# A nanobody against the helical face of a DUF305 protein

An arginine marks one end of the binding site on the DUF305 domain-containing protein from Enterobacterales. Beyond its positive charge stretches a largely helical surface of leucines, polar side chains and glutamates.

Target sequence: MKHIYNLFLASLFTPLFYLPAAWAQSGGHPHTATPHAHYQDDPAFITKMDKIMVEMHQGMSEVALTGNKDIDFMIMMIPHHQGAIDMSRLILETSQDKEVQNMALSIITEQENEIAIMNQLIKEKKNAH

Starting nanobody sequence: EVQLVESGGGVVQPGGSLRLSCAASGFLISGRSMYWYRQAAGIERELIASIYLDGEIRYVDSVKGRFTISRDNSENTMYLQMNSLRAEDTGLYYCATAMIRRGRPHPVWGQGTLVTVSS

The predicted pose of the binder on its target:
């Protein structure tokens, strides 16, 4: 059996797409996704996201606990849900991707509904004594 | 079965005003987050104004101070008052929301109303 080398032809390469490796992330900035990325339509996007996450964690840690685990779980989960809503509101302001728009609209609605349910359950459990 | 229908678009001179309406059917707008989007030719749609369930109203920078979102629950209709219109405001204007059905979110979009700002 004979192997014949075609020494050349052809390479109709689509050019290998060259994303510059200089944009590759490293472990230098664990709370930011792409420290060299520039968002032309929202240049403060990462800063705004970081602020929302700080506010969410602060809201979760500063709640007044009642000593009832079922109530206290929901009291802590409400600011967590508000953080997800706030992140989704942020991406809506600049996203032109229809799938991301639909995802963010959906997250806002789902999380708003769950907050309303948790508020009602907290009220009922506090009244039930 | 749920539907959003925009109306009130038209041709207007720069500096003029229009009032858009978003009529809902099959559900009540009361207590829902509602949104206005626009789509200029050759560009994907973008958010311009929102009215959230908690009562917060937000605008993108390009329309702040010129546009006002509001709702009338008795007419089941959301509005967008657009003042000081500019050529770059030309586009197709959509209203949107999302609904929970059997535990799943479902986005709802209108068909759009055309706004043309030309001298």
């Amino acid at each position: 059996m004979k192997h014949i080398y075609n020494l050349f032809l052809a390479s109709l390469f689509t050019p290998l797409f060259y994303l510059p490796a200089a944009w590759a992330q490293s472990g230098g900035h664990p709370h930011t996704a792409t420290p060299h990325a520039h968002y032309q339509d929202d240049p403060a996007f990462i800063t705004k996201m970081d602020k929302i996450m700080v506010e969410m964690h602060q809201g979760m840690s500063e709640v007044a606990l009642t000593g009832n685990k079922d109530i206290d779980f929901m009291i802590m989960m409400i600011p967590h849900h508000q953080g997800a809503i706030d992140m989704s509101r942020l991406i809506l302001e600049t996203s032109q991707d229809k799938e991301v728009q639909n995802m963010a609209l959906s997250i806002i609605t789902e999380q708003e509904n769950e907050i309303a349910i948790m508020n009602q359950l907290i009220k009922e459990k506090k009244n039930a004594h | 079965e749920v539907q959003l229908v925009e109306s009130g678009g038209g041709v207007v001179q720069p500096g003029g005003s229009l009032r858009l309406s978003c009529a809902a059917s099959g559900f009540l707008i009361s207590g829902r987050s509602m949104y206005w989007y626009r789509q200029a030719a050759g560009i994907e749609r973008e958010l311009i104004a929102s009215i959230y369930l908690d009562g917060e109203i937000r605008y993108v920078d390009s329309v702040k101070g010129r546009f006002t979102i509001s709702r009338d629950n008795s007419e089941n209709t959301m509005y967008l008052q657009m003042n000081s219109l500019r050529a770059e405001d030309t586009g197709l204007y959509y209203c949107a929301t999302a609904m929970i059905r059997r535990g799943r979110p479902h986005p709802v979009w209108g068909q759009g109303t055309l706004v043309t700002v030309s001298s």

All structures and outcomes here are computed predictions, not laboratory measurements. Numbering is sequential along each chain and follows no antibody scheme.

In the starting model, the target's Arg89 forms salt bridges with Asp54 and Glu56 in the binder's CDR2 loop. CDR1 meets target Leu92, Leu105 and Glu112, while CDR3 runs along the helix from Asn102 to Glu110. Each design is compared with the parent sequence, the best one up to that point.

## Y35R

Y35R, in CDR1, comes out far behind in the prediction. The binder's Tyr35 rests against target Leu92 and Leu105, whereas the arginine variant cannot be placed reliably on the target. A charge probably suits this hydrophobic patch poorly, and tyrosine stays.

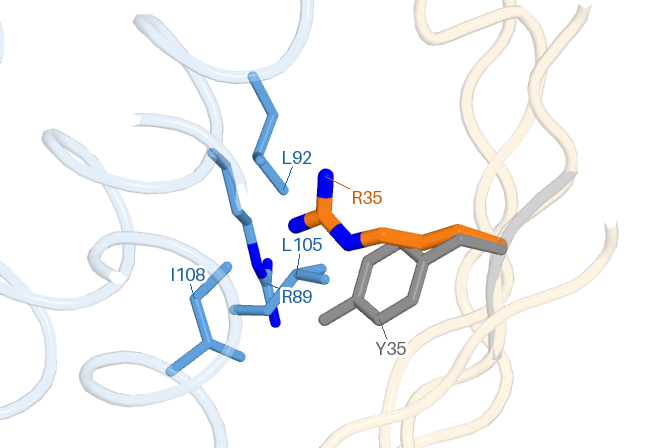
Y35R laid onto the parent's pose, with the old side chain gray, the new one orange, and target Arg89, Leu92, Leu105 and Ile108 blue. The close-ups each come from a single predicted structure, whose polar contacts are dashed; a bond that most other predictions lack is treated as absent in the text.

## R101I

With R101I in CDR3, the design comes out ahead and becomes the parent sequence. Neither arginine nor isoleucine keeps a steady hold on the target, so the contacts do not explain the gain.

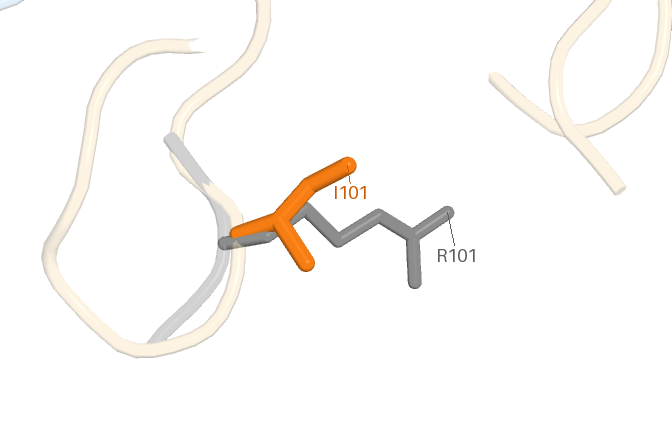
R101I, with no target residue near enough to draw.

## E56F

The CDR2 substitution E56F falls behind and is set aside. Glutamate forms a salt bridge with target Arg89, which phenylalanine only grazes. The ring apparently offers too little to replace the charge pairing.

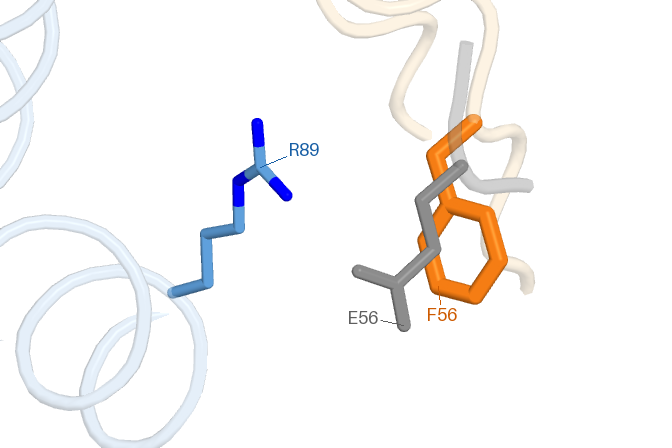
E56F beside target Arg89.

## M99V

M99V, in CDR3, moves ahead in the prediction and is carried forward. Methionine and valine both just brush target Thr109. The shorter, branched valine may restrain the loop, but the contacts reveal no cause.

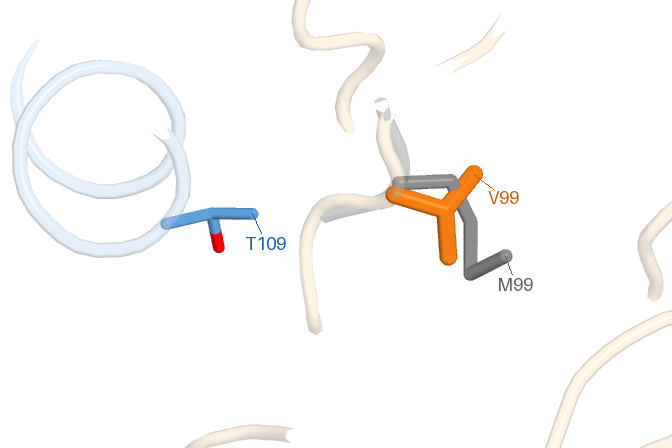
M99V beside target Thr109.

## S33T, Y52K and P107N

Together, S33T, Y52K and P107N put the design far behind, and none is kept. In the parent sequence, Ser33 hydrogen-bonds to target Glu112, Tyr52 lies against target Arg89, and Pro107 meets target Asn102. The variant has no dependable modelled pose. Lysine near Arg89 could be repulsive, but with every CDR altered, no single substitution can be blamed.

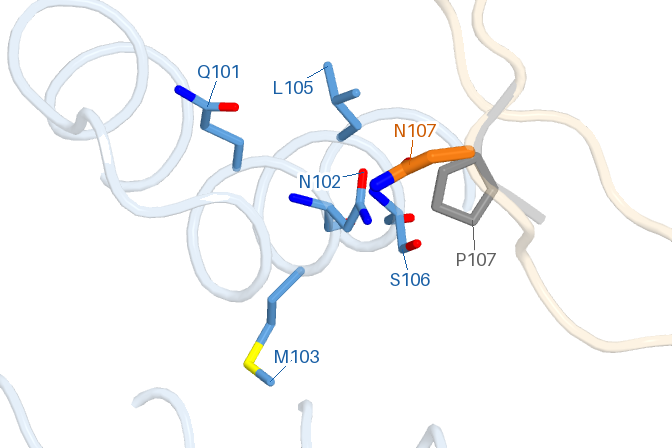
P107N laid onto the parent's pose, near target Gln101, Asn102, Met103, Leu105 and Ser106.

## P107T

P107T comes out behind, so CDR3 keeps its proline. Threonine still sits against target Asn102, but binder Ala98 loses contact with target Leu105, as does binder Leu47 with target Glu93. Proline's rigid ring may help set the loop's shape and thereby the fit elsewhere.

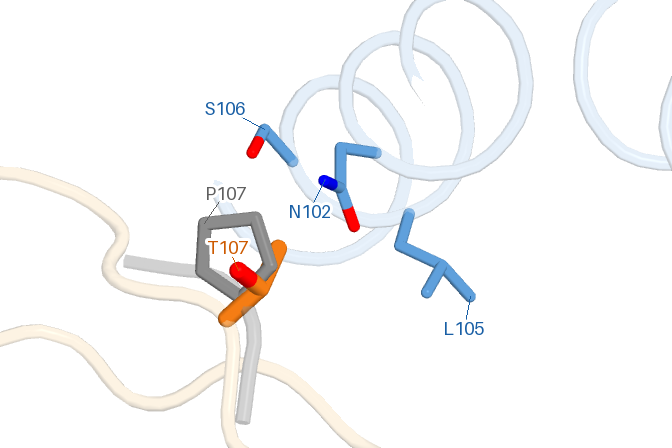
P107T with target Asn102, Leu105 and Ser106.

## D54F

The prediction places D54F far behind, and aspartate is retained. This CDR2 residue forms a salt bridge with target Arg89, while phenylalanine finds no lasting partner. The cost may reflect the missing charge, the difficulty of accommodating a large ring, or both.

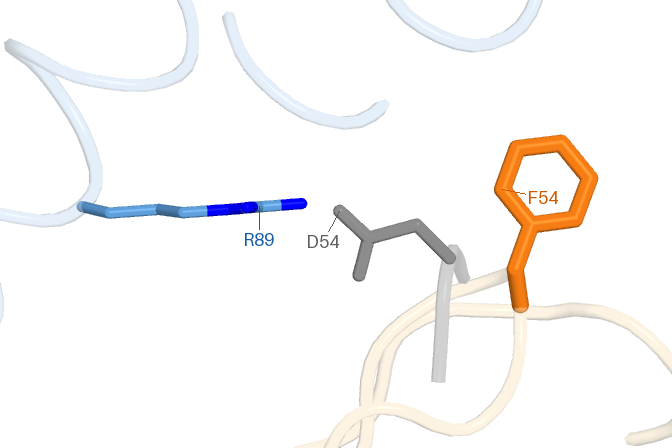
D54F near target Arg89.

## S33V

S33V, in CDR1, trails far behind the parent sequence and is dropped. Serine's hydrogen bond to target Glu112 gives way to valine's contact with target Ile108. Binder Tyr52 gains contacts with target Arg89 and Ile108, and binder Arg58 with Arg89. However, binder Tyr35, Leu47 and Asp54 lose their respective interactions with target Leu92, Glu93 and Arg89. The small hydroxyl side chain seems to help seat the wider interface.

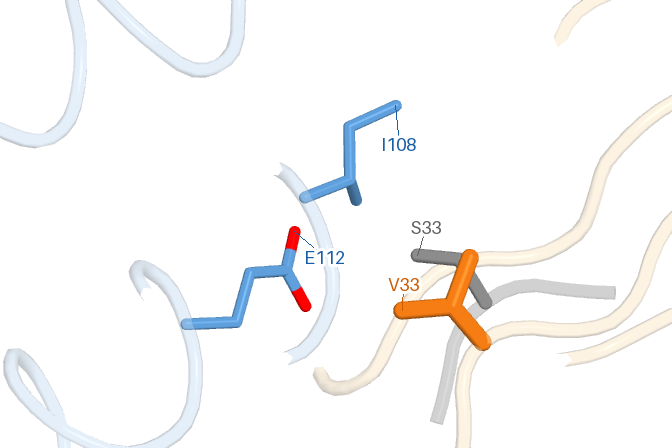
S33V with target Ile108 and Glu112.

## Y35L

The Y35L design finishes behind, leaving tyrosine in place. Leucine touches the same target residues, Leu92 and Leu105, and costs less than arginine does at this CDR1 position. Hydrophobic character probably meets part of the need, with the broad aromatic ring filling the space better.

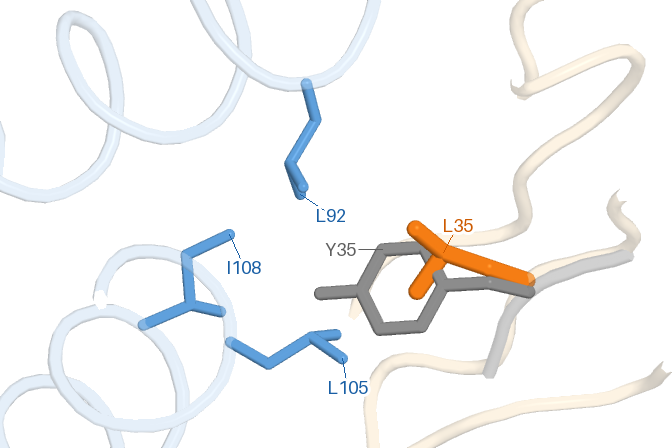
Y35L with target Leu92, Leu105 and Ile108.

## S33L

S33L comes out far behind and is not adopted. Leucine cannot reproduce serine's hydrogen bond to target Glu112, and the modelled complex has no reliable arrangement. As with valine, added bulk and a missing hydroxyl are plausible causes.

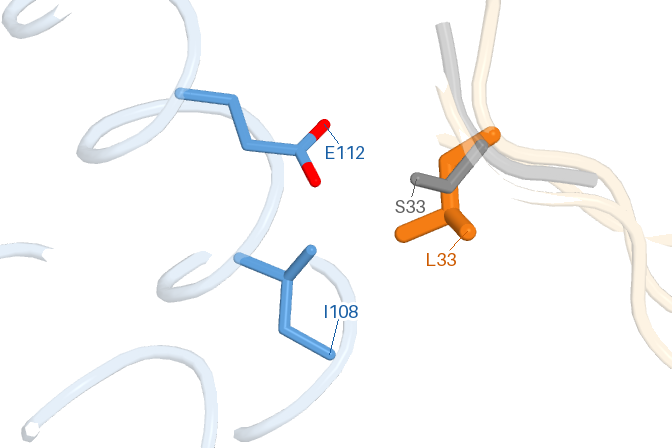
S33L near target Ile108 and Glu112.

## I100K

In CDR3, I100K lands behind in the prediction, so isoleucine remains. It lies against target Thr109 and Asn113 in the parent sequence. Lysine instead makes a salt bridge with target Glu110, which loses its contact with binder Pro105. An ion pair competes with water and may not repay the packing it displaces.

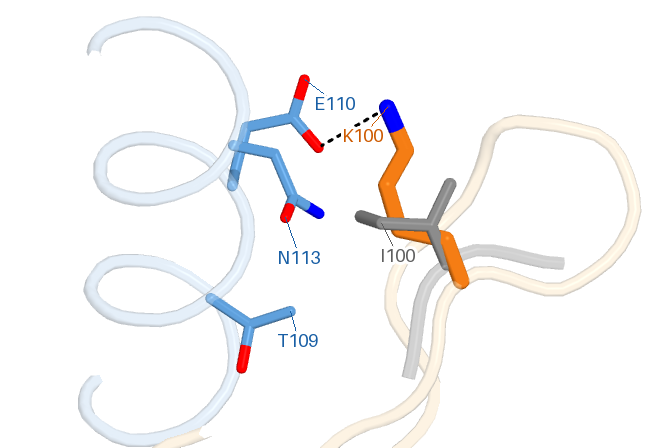
I100K with target Thr109, Glu110 and Asn113.

## R104S

R104S comes out about level, and the parent sequence stands. Neither side chain at this CDR3 position engages the target consistently, which fits the lack of change.

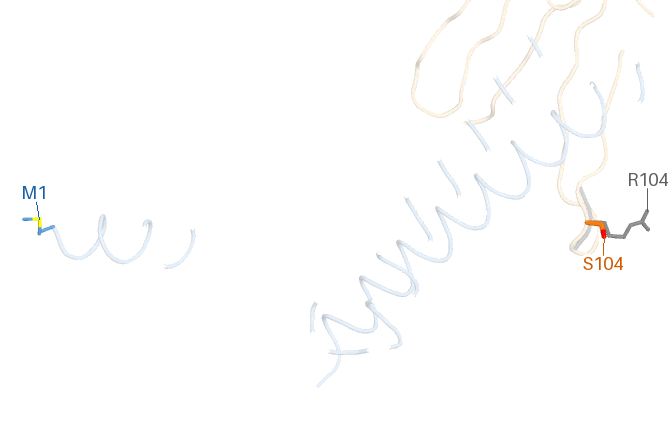
R104S with target Met1.

## I57T

The CDR2 substitution I57T roughly ties with the parent sequence and is not taken up. Neither residue makes steady contact with the target, yet the salt bridges from binder Asp54 and Glu56 to target Arg89 disappear. This cautions against attributing the phenylalanine results at those positions entirely to lost ion pairs.

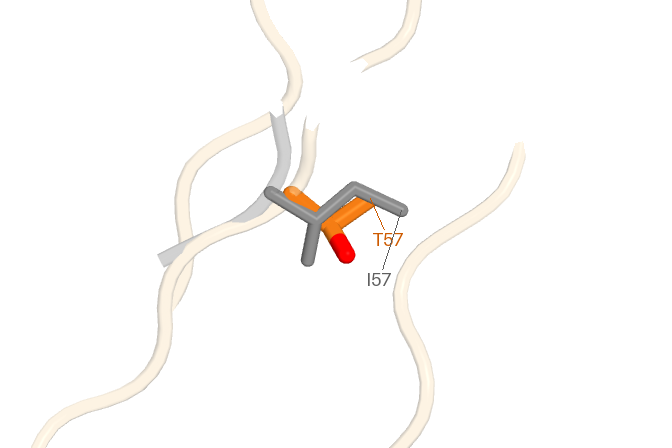
I57T, with no target residue within drawing range.

## L28A, R32V and I101L

Combining L28A and R32V in CDR1 with I101L in CDR3 brings the design out ahead, and all three enter the parent sequence. Before and after, binder positions 28 and 101 have no stable target contact, and position 32 only skims target Thr109. The contacts leave the gain unexplained, and no substitution can take individual credit.

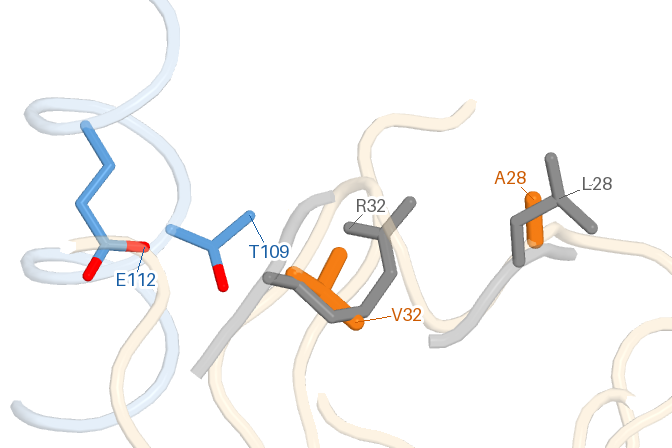
R32V and L28A with target Thr109 and Glu112.

## S33V in the new parent sequence

On this background, S33V again falls far behind and is discarded. Valine once more trades the hydrogen bond to target Glu112 for contact with target Ile108. Binder Leu47, Leu53 and Asp54 lose their respective interactions with target Glu93, Glu112 and Arg89. The repetition supports a role for serine in positioning the binder.

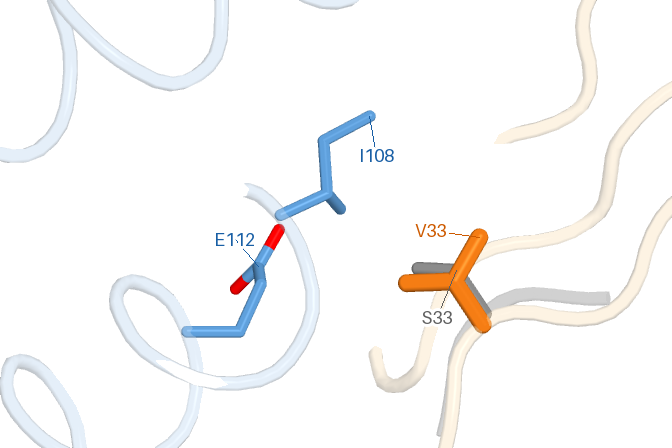
S33V alongside target Ile108 and Glu112.

## V32Y, Y35K and P105T

The design carrying V32Y, Y35K and P105T ends up far behind, and the parent sequence is unchanged. In CDR1, Tyr32 presses on target Thr109, which valine only skims, and Lys35 keeps tyrosine's contacts with target Leu92 and Leu105. In CDR3, Thr105 retains proline's contacts with target Ser106 and Glu110, adding packing on Thr109 and a hydrogen bond to Glu110.

The pose shifts, however, and binder Leu47 parts from target Glu93. A charge against the leucines would echo Y35R, although this design does not isolate that effect.

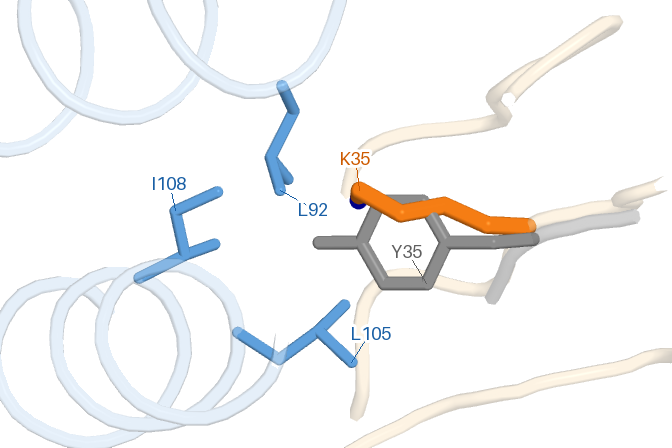
Y35K with target Leu92, Leu105 and Ile108.

## The resulting sequence

The best design overall carries L28A, R32V, M99V and R101L, the last by way of isoleucine. It comes out far ahead of the start in the prediction, with a confidently modelled interface.

Final sequence: EVQLVESGGGVVQPGGSLRLSCAASGFAISGVSMYWYRQAAGIERELIASIYLDGEIRYVDSVKGRFTISRDNSENTMYLQMNSLRAEDTGLYYCATAVILRGRPHPVWGQGTLVTVSS

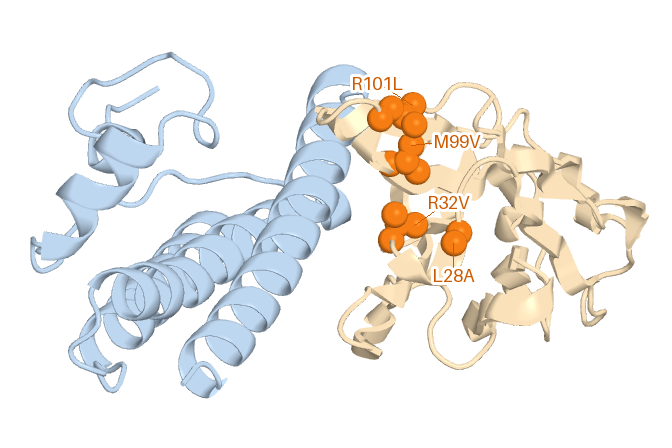
The final complex, with the target pale blue, the binder pale orange, and side chains that differ from the start as orange spheres.

## What this target asks of a binder

The predictions favor a small hydrogen-bonding serine at binder position 33, facing target Glu112, and an aromatic tyrosine at 35, covering target Leu92 and Leu105. Near target Arg89, they prefer acidic residues to phenylalanine at binder positions 54 and 56, especially 54. In CDR3, they favor hydrophobic Ile100 against target Thr109 and rigid Pro107 against target Asn102.

Other modelled contacts are untested by substitution. Binder Arg58 pairs with target Glu93, and on the framework, Tyr37 and Arg45 meet target Gln101, Leu47 meets target Leu92 and Glu93, and Trp109 meets target Asn102 and Leu105.

The predictions disfavor larger hydrophobic residues at binder position 33, positive charge at 35, and trading packing for a salt bridge at 100. They reward keeping the main contacts intact while adjusting loop positions with little or no target contact, where the best design has aliphatic residues at 28, 32, 99 and 101.